Mutational analysis of a nanobody designed against a DUF5615 domain-containing protein

The target is a bacterial DUF5615 domain-containing protein.

Target sequence: MRYYLDEDLSPLAAQTARAHGVDATCSHECGRNGASDDAQLAFAAAEGRVMVTRNARDYCRFTEEFQRLGLPHAGLLLVPPSLPNDAPWRIGLALVQYDRAHPQGMAPYMVDYLRPPTAEK

Starting nanobody, numbered sequentially: QVQLQESGGGLVQPGGSLTLSCAASGYTSGILIMGWFRQAPGKENEGVAAITIRYGSTTYADSVKGRFTISRDNAKDTVYLRMNSLKPEDTAIYYCASLTLDRSGLSATIYWGQGTQVTVSS

In silico complex, binder last:
């Protein structure tokens, strides 16, 4: 799968995931900071990327809207409080763990949570 | 800012085929996704098919999978809906839509065409 991290997540999370062979990028690296949540989701969907965010309320609402309208959506992956922003490499490792656990990818409009990584590095 | 013009609707017998076109003009460089919606008499608007502009990834309603194909000609800023094995329940007004970023890239808007009638009748 391919992933897109919103602006609230450090670019170091995306870099860590890429170092382990996972195609991940973020709002910071794509120059999309400041875009509204629906514009961020539209960009992720247009790029065939799973949207990765901490903002469950807004992105779940927009996921429902995209589904109602039949718009493309590659999946929504939520960062839980157990993966705080002060350890962004752990968020990247959690993403790697998720990617390896889902070789067939996410269903369209699927919503799921990252799990803390079991690997130390 | 984006204008969408549909064409290719008409009357066709069950089992027949029809291809719809939607030409985009105006601010086309911001278009991320184009698609087709339909509204049958007395029913709500239903998403039929959509395509992402950069990668060509497609999404279809379950009711049209295997019968309809969406495609895009980027040189013409045009999307097509090839409809095969048409059924009376496919009778509807078909609307083209685009999900388009504004010039700042900070928000997205759906633009709609005026619609084209497809009638499937024996």
């Amino acid at each position: 799968m391919r992933y897109y991290l919103d602006e609230d997540l450090s670019p170091l999370a995306a870099q860590t995931a890429r170092a382990h062979g996972v195609d991940a990028t973020c709002s910071h690296e794509c120059g999309r900071n400041g875009a509204s949540d629906d514009a961020q989701l539209a960009f992720a969907a247009a790029e065939g990327r799973v949207m990765v965010t901490r903002n469950a309320r807004d992105y779940c609402r927009f996921t429902e809207e995209f589904q109602r309208l039949g718009l493309p959506h590659a999946g929504l992956l939520l960062v839980p409080p157990s993966l705080p922003n002060d350890a962004p490499w752990r968020i990247g490792l959690a993403l790697v763990q998720y990617d390896r656990a889902h070789p067939q990818g996410m269903a369209p409009y699927m919503v799921d949570y990252l799990r803390p990584p079991t690997a130390e590095k | 800012q984006v204008q969408l013009q549909e064409s290719g609707g008409g009357l066709v017998q069950p089992g027949g085929s029809l291809t719809l076109s939607c030409a985009a003009s105006g601010y086309t460089s911001g278009i991320l996704i184009m698609g087709w919606f339909r509204q049958a008499p007395g029913k709500e608007n239903e998403g039929v098919a959509a395509i992402t502009i950069r990668y060509g990834s497609t999404t279809y309603a379950d009711s049209v999978k295997g019968r309809f194909t969406i495609s895009r000609d980027n040189a013409k800023d045009t999307v097509y809906l090839r409809m095969n094995s048409l059924k009376p329940e496919d009778t509807a007004i078909y609307y083209c839509a685009s999900l388009t970023l504004d010039r700042s890239g900070l928000s997205a808007t759906i633009y709609w065409g005026q619609g084209t009638q497809v009638t499937v009748s024996s």

All structures and changes in binding described here come from computation, not experiment.

Variant 1 makes the nanobody mutations Leu106Ala+Ile110Gly in CDR3. Leu106 lies against target Gly34 and Ala35 and hydrogen-bonds through its backbone to target Ser36, while Ile110 grazes target Leu69 and Leu71. Predicted binding is weaker, so the starting design is retained. Ala106 keeps the backbone bonds but loses the packing, Gly110 makes no lasting contact, and some CDR2 contacts rearrange. The loss of nonpolar surface is a plausible cause.

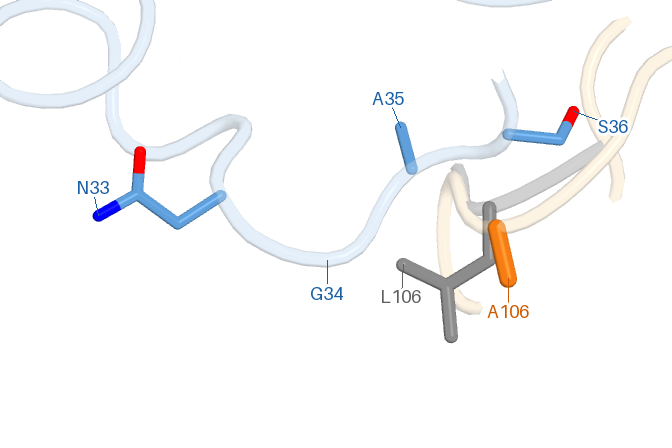
Leu106Ala beside target Asn33 to Ser36, with the old side chain in gray, the new one in orange and target residues in blue. The close-ups each come from a single predicted structure, whose polar contacts are dashed; the text goes by what most predictions agree on, which may be fewer bonds.

Variant 2 is Tyr55Val+Ser107Tyr. In CDR2, Tyr55 hydrogen-bonds to target Arg2 and Glu47 and rests against the latter; in CDR3, Ser107 brushes target Ser36 and Ala39. The modelled interface improves greatly, making this the best design so far. Val55 still contacts target Glu47 without the hydrogen bonds, Tyr107 lies against target Ser36, and binder Arg54 now sits near target Arg2. Either reduced bulk at position 55 or added aromatic surface at 107 could underlie the gain.

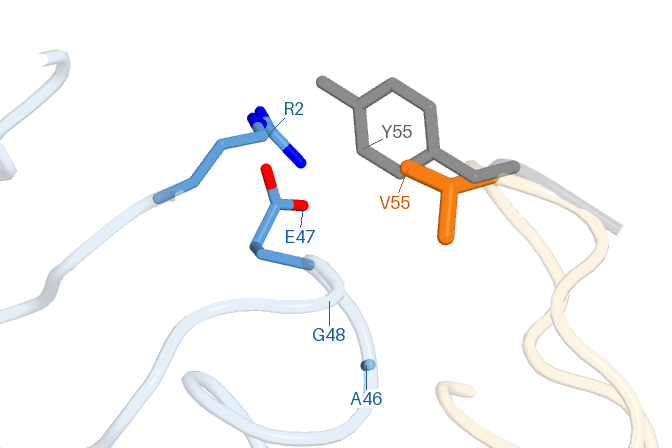
Tyr55Val with target Arg2, Ala46, Glu47 and Gly48.

Variant 3 introduces Leu32Tyr+Tyr107Ile. Leu32, in CDR1, sits on Ala42 and Ala46 of a target helix, and Tyr107 contacts target Ser36. The pair is predicted to be strongly deleterious and is dropped. The nanobody cannot be placed reliably, so its new contacts are unknown. Tyrosine may be too large to fit against the helix, but the change at 107 could also contribute.

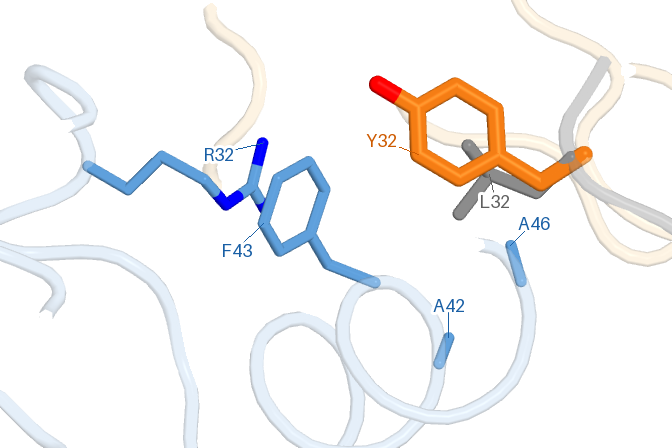
Leu32Tyr with target Arg32, Ala42, Phe43 and Ala46.

Variant 4, Val55Arg, replaces the CDR2 valine that touches target Glu47. It is predicted to be neutral, and valine stays. Arg55 preserves that contact and hydrogen-bonds to the glutamate's backbone, but brings its positive charge near target Arg2. The bond and the repulsion may cancel.

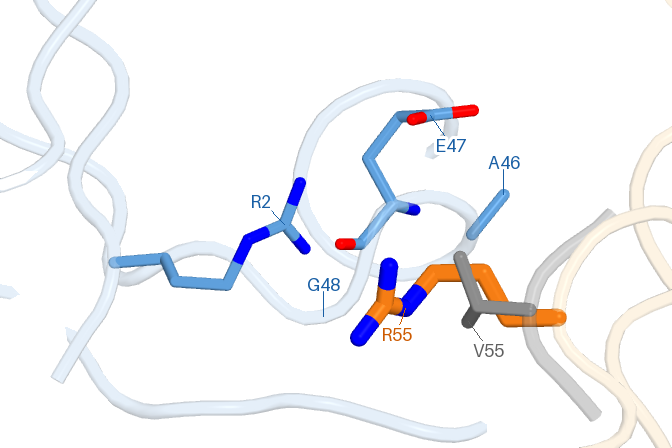
Val55Arg with target Arg2, Ala46, Glu47 and Gly48.

Variant 5 combines Ala50Met+Leu106Arg. Ala50, in CDR2, touches target Pro72, while Leu106 runs along the target loop from Gly34 to Ser36. Predicted binding is stronger, and both mutations are carried forward. Met50 reaches target Leu71 as well as Pro72. Arg106 keeps only the backbone bonds to target Ser36, and binder Leu99 loses contact with target Phe66. Fuller coverage of a hydrophobic patch by methionine is the likelier benefit, although it is not tested alone.

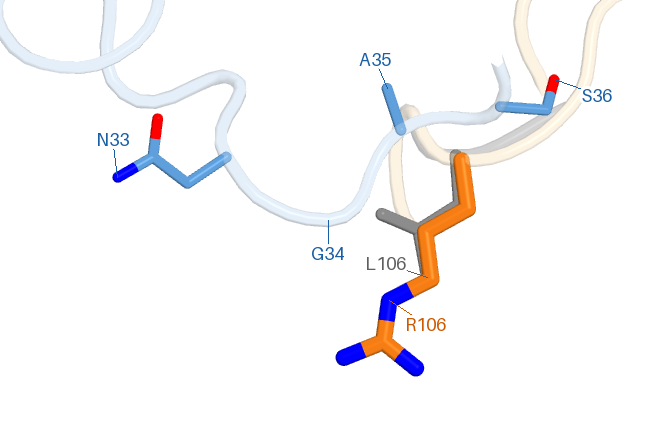
Leu106Arg beside target Asn33 to Ser36.

Variant 6 is Arg54Ala+Gly105Ala. Arg54, in CDR2, forms a salt bridge with target Glu47 while lying near target Arg2, and Gly105, in CDR3, skims target Ala35 and Ala39. The variant scores below the best design so far and is set aside. Ala54 scarcely reaches target Glu47, and Ala105 lightly touches target Arg32 and Ala35. Losing the salt bridge probably matters, though replacing the flexible glycine may have its own cost.

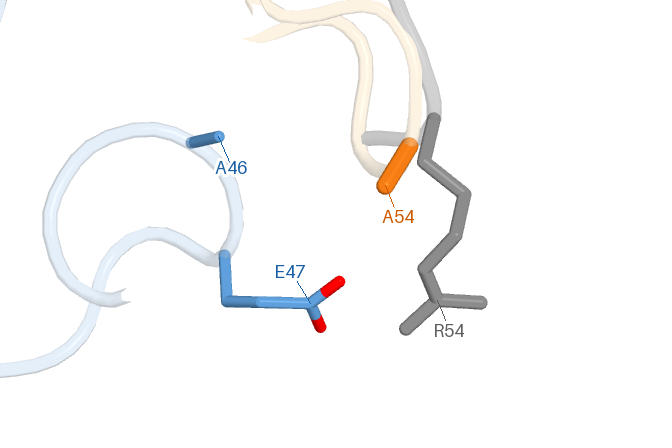
Arg54Ala with target Ala46 and Glu47.

Variant 7 carries Leu101Asn+Arg106Trp in CDR3, where Leu101 covers target Ala39 and Arg106 pairs its backbone with target Ser36. The modelled interface deteriorates sharply, and neither mutation is kept. Asn101 makes only marginal contact with target Arg32 and Ala39, whereas Trp106 retains the backbone bonds and adds packing against target Gly34 and Ala35. This suggests that the lost hydrophobic contact at 101 is the main cost, without ruling out the bulky tryptophan.

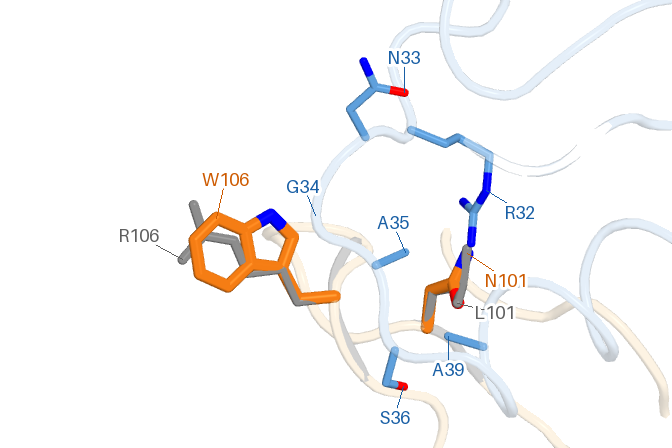
Leu101Asn+Arg106Trp with target Arg32 to Ser36 and Ala39.

Variant 8, Gly105Ala+Tyr107Ser, alters CDR3 residues that make only light contact in the best design so far: Gly105 with target Ala35 and Ala39, and Tyr107 with target Ser36 and Ala39. The predicted effect is negative, and the pair is discarded. Ala105 grazes target Arg32 and Ala35, and Ser107 has the same faint contacts as tyrosine, so the contacts explain little. Both variants containing Ala105 score lower, which may reflect a loop preference for glycine, but the aromatic ring at 107 could matter too.

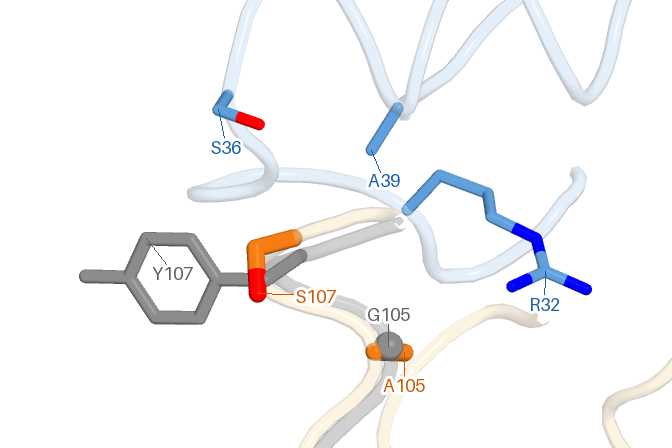
Gly105Ala+Tyr107Ser with target Arg32, Ser36 and Ala39.

Variant 9 is Ala108Pro, at a CDR3 position resting on target Ala39. Predicted binding is essentially unchanged, so alanine is retained. Pro108 touches both Asp38 and Ala39 of the target. The ring appears to fit, but its extra contact brings no evident advantage.

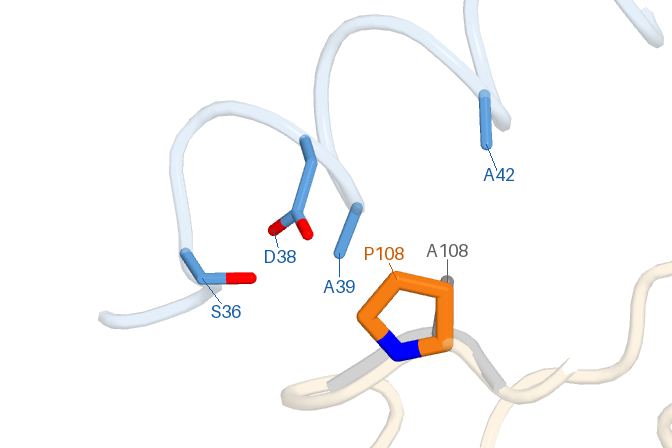
Ala108Pro with target Ser36, Asp38, Ala39 and Ala42.

Variant 10 introduces Ser104Gly+Arg106Leu in CDR3. Ser104 has no persistent partner, and Arg106 holds target Ser36 through backbone hydrogen bonds. The variant scores about level with the best design so far and is not adopted. Gly104 remains unengaged, while Leu106 keeps the bonds and touches target Gly34. Position 106 thus seems to act largely through its main chain, which supports Met50 as the source of the gain in variant 5.

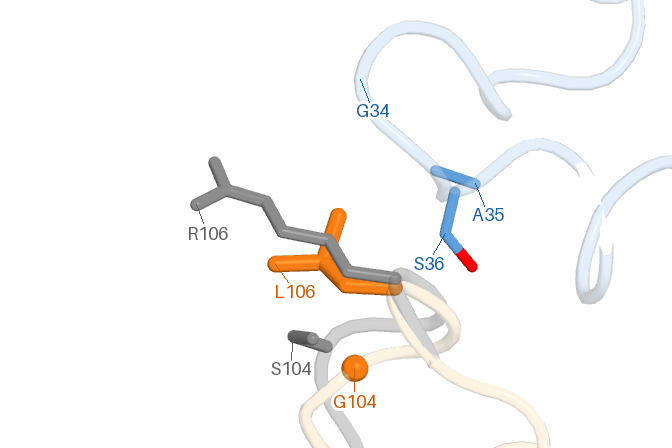
Ser104Gly+Arg106Leu with target Gly34, Ala35 and Ser36.

Variant 11 is Ile33Val+Thr52Val. Ile33 in CDR1 and Thr52 in CDR2 both sit against target Ala46 and Pro72. The combination is predicted to be deleterious and is dropped. Val33 no longer reaches target Ala46, while Val52 keeps both contacts. Elsewhere, binder Val55 loses target Glu47 and binder Leu99 gains target Leu71. The shorter side chain at 33 or the missing hydroxyl at 52 could be responsible.

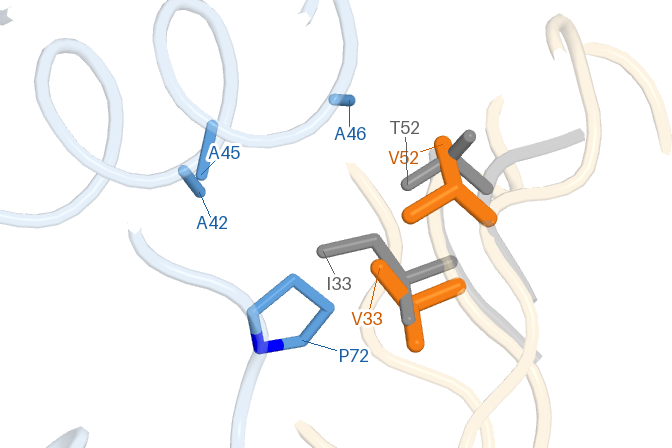
Ile33Val+Thr52Val with target Ala42, Ala45, Ala46 and Pro72.

Variant 12, Tyr107Phe, removes the hydroxyl from the CDR3 tyrosine that brushes target Ser36 and Ala39. The predicted effect is negligible, and tyrosine stays. Phe107 makes the same light contacts, suggesting that any contribution from this side chain comes from the ring.

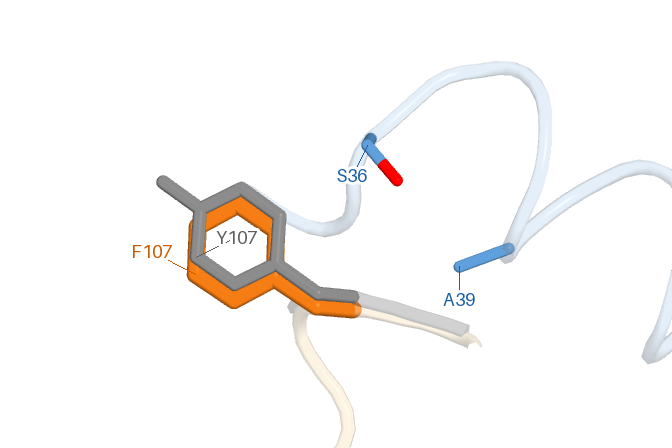
Tyr107Phe with target Ser36 and Ala39.

Variant 13, Ser57Ile, changes a CDR2 residue with no stable contact to the target. It scores above the best design so far and takes its place. Ile57 just reaches target Glu47 and Gly48. It may add nonpolar cover at the rim of the interface or steady CDR2, but such faint contacts do not fully explain the gain.

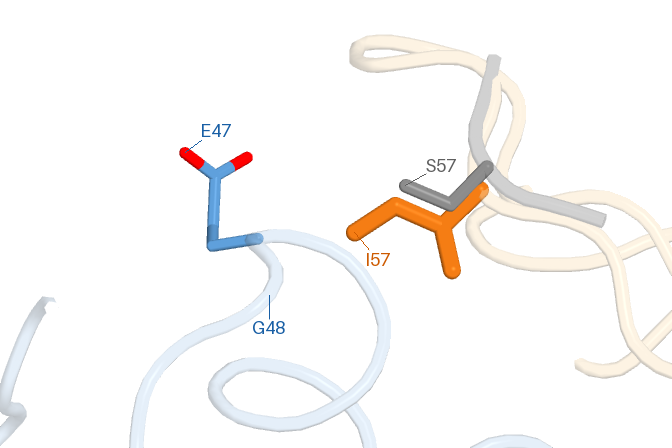
Ser57Ile with target Glu47 and Gly48.

Variant 14 is Thr52Ile, at the CDR2 position that meets target Ala46 and Pro72. Predicted binding is much weaker, so threonine is kept. Ile52 touches the same residues, but neighboring contacts disappear: binder Ile33 with target Ala46, binder Met50 with target Leu71, and binder Val55 with target Glu47. The larger side chain probably props the surfaces apart at a closely fitted site.

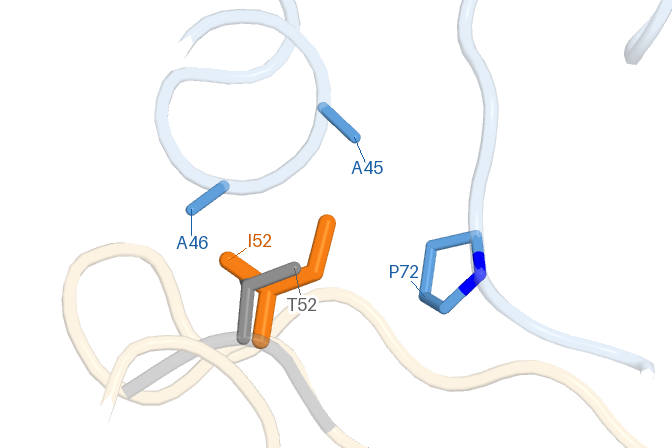
Thr52Ile with target Ala45, Ala46 and Pro72.

Variant 15 combines Leu32Asp+Arg54Lys. Leu32 lies against target Ala42, Phe43 and Ala46, and Arg54 runs alongside target Glu47 in a salt bridge. The predicted effect is strongly negative, and the variant is discarded. Asp32 contacts only target Ala46, Lys54 keeps the salt bridge without the packing, and binder Arg106 picks up target Ala35. Placing a charge on the nonpolar helix face is the likeliest penalty, though lysine may add to it.

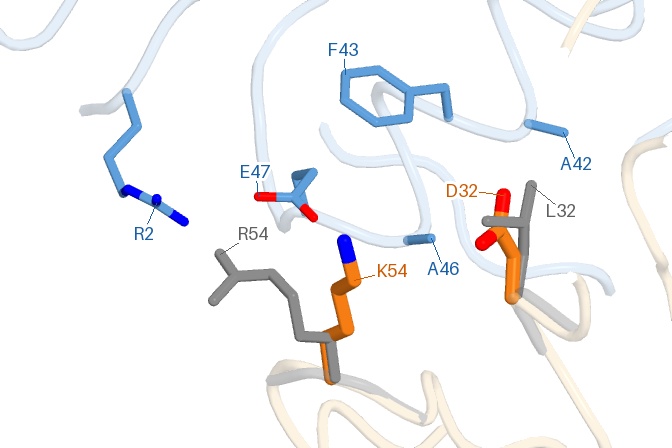
Leu32Asp+Arg54Lys with target Arg2, Ala42, Phe43, Ala46 and Glu47.

Variant 16, Thr52Asp, again replaces the threonine beside target Ala46 and Pro72. It scores far below the best design so far and is not kept. No trustworthy bound arrangement emerges from the modelling. Aspartate is close to threonine in size, so the cost of burying a carboxylate against nonpolar residues is a reasonable explanation.

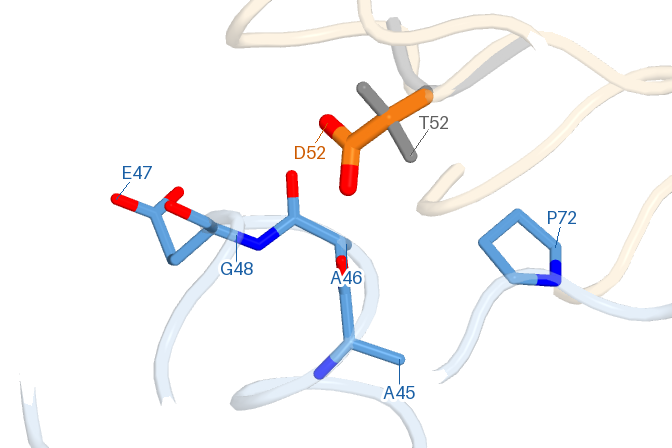
Thr52Asp, laid onto the earlier design's pose, with target Ala45 to Gly48 and Pro72.

Variant 17 carries Val55His+Thr59Gly in CDR2. Val55 touches target Glu47, while Thr59 hydrogen-bonds to the backbone of target Gly70 and rests on target Pro72. The modelled interface deteriorates markedly, and both mutations are dropped. His55 adds a hydrogen bond to target Glu47, but Gly59 loses both interactions, and among other shifts binder Ile33 leaves target Ala46. Since position 55 accommodates arginine, removal of the threonine is the more probable cause.

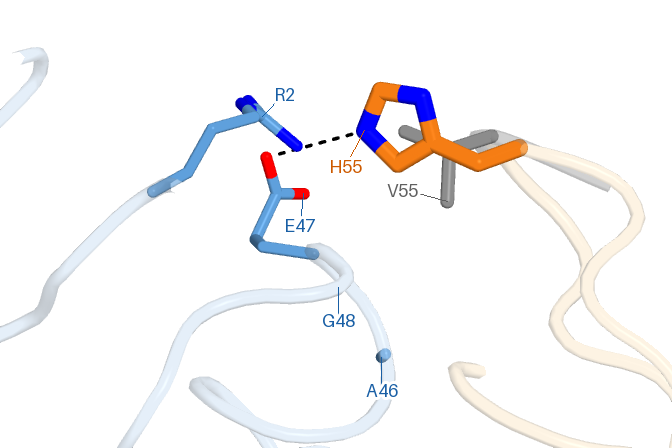
Val55His with target Arg2, Ala46, Glu47 and Gly48.

Variant 18 is Ile57His+Gly105Glu. Ile57 skims target Glu47 and Gly48, and the Gly105 backbone now hydrogen-bonds to target Arg32. The pair is predicted to be highly deleterious and is set aside. His57 grazes only target Gly48, Glu105 forms a salt bridge with target Arg32, and binder Arg106 gains a hydrogen bond to the backbone of target Gly34. These contacts do not account for the result. Strain from replacing glycine would fit all the variants at 105, although none isolates that position.

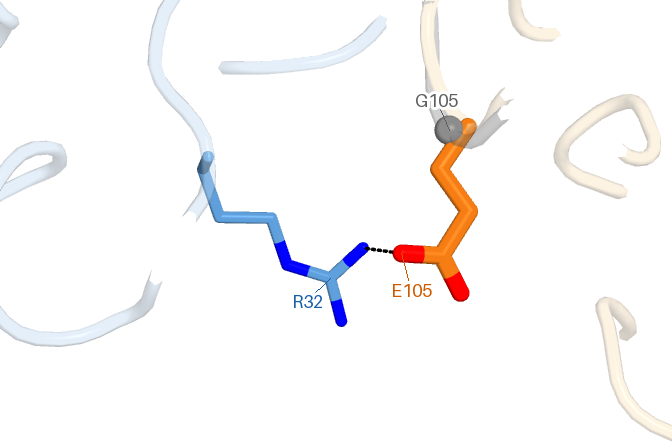
Gly105Glu with target Arg32.

The best design overall is variant 13, which carries Ala50Met+Tyr55Val+Ser57Ile+Leu106Arg+Ser107Tyr. Its predicted binding is much stronger than that of the starting nanobody, and its interface is modelled with confidence.

Final sequence: QVQLQESGGGLVQPGGSLTLSCAASGYTSGILIMGWFRQAPGKENEGVAMITIRVGITTYADSVKGRFTISRDNAKDTVYLRMNSLKPEDTAIYYCASLTLDRSGRYATIYWGQGTQVTVSS

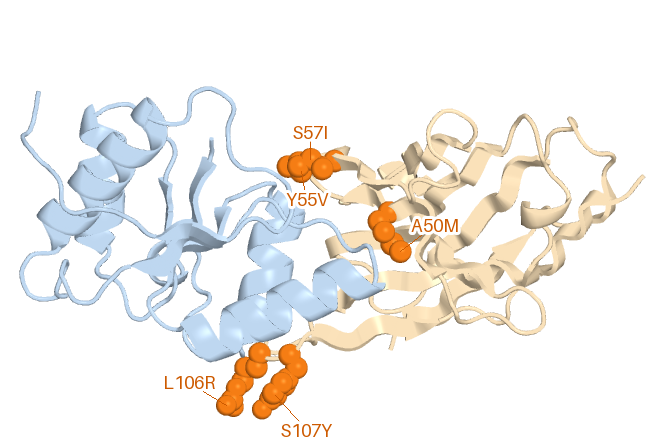
The final complex, with the target in pale blue, the binder in pale orange and side chains that differ from the start as orange spheres.

The predictions favor a binder that covers the target's alanine-rich helix, from Ala39 to Ala46, with aliphatic side chains, here Leu32, Ile33, Leu99, Leu101 and Ala108. The adjacent target segment from Leu69 to Pro72 is met by binder Phe37, a long hydrophobic residue at 50 and a hydrogen-bonding threonine at 59, while small, uncharged Thr52 fits between the two surfaces. The main polar anchors are the salt bridge from binder Arg54 to target Glu47 and the backbone pairing of binder position 106 with target Ser36. At the binder's rim, the predictions favor isoleucine at 57 and, less certainly, glycine at 105 and an aromatic ring at 107. They accept valine or arginine at 55, leucine or arginine at 106, and alanine or proline at 108. They disfavor added bulk or negative charge at 52. On the evidence of paired mutations, they also disfavor aspartate or tyrosine at 32, a polar residue at 101, and shorter side chains at 33, 54 and 59, and new polar contacts at the edge do not appear to make up for lost packing.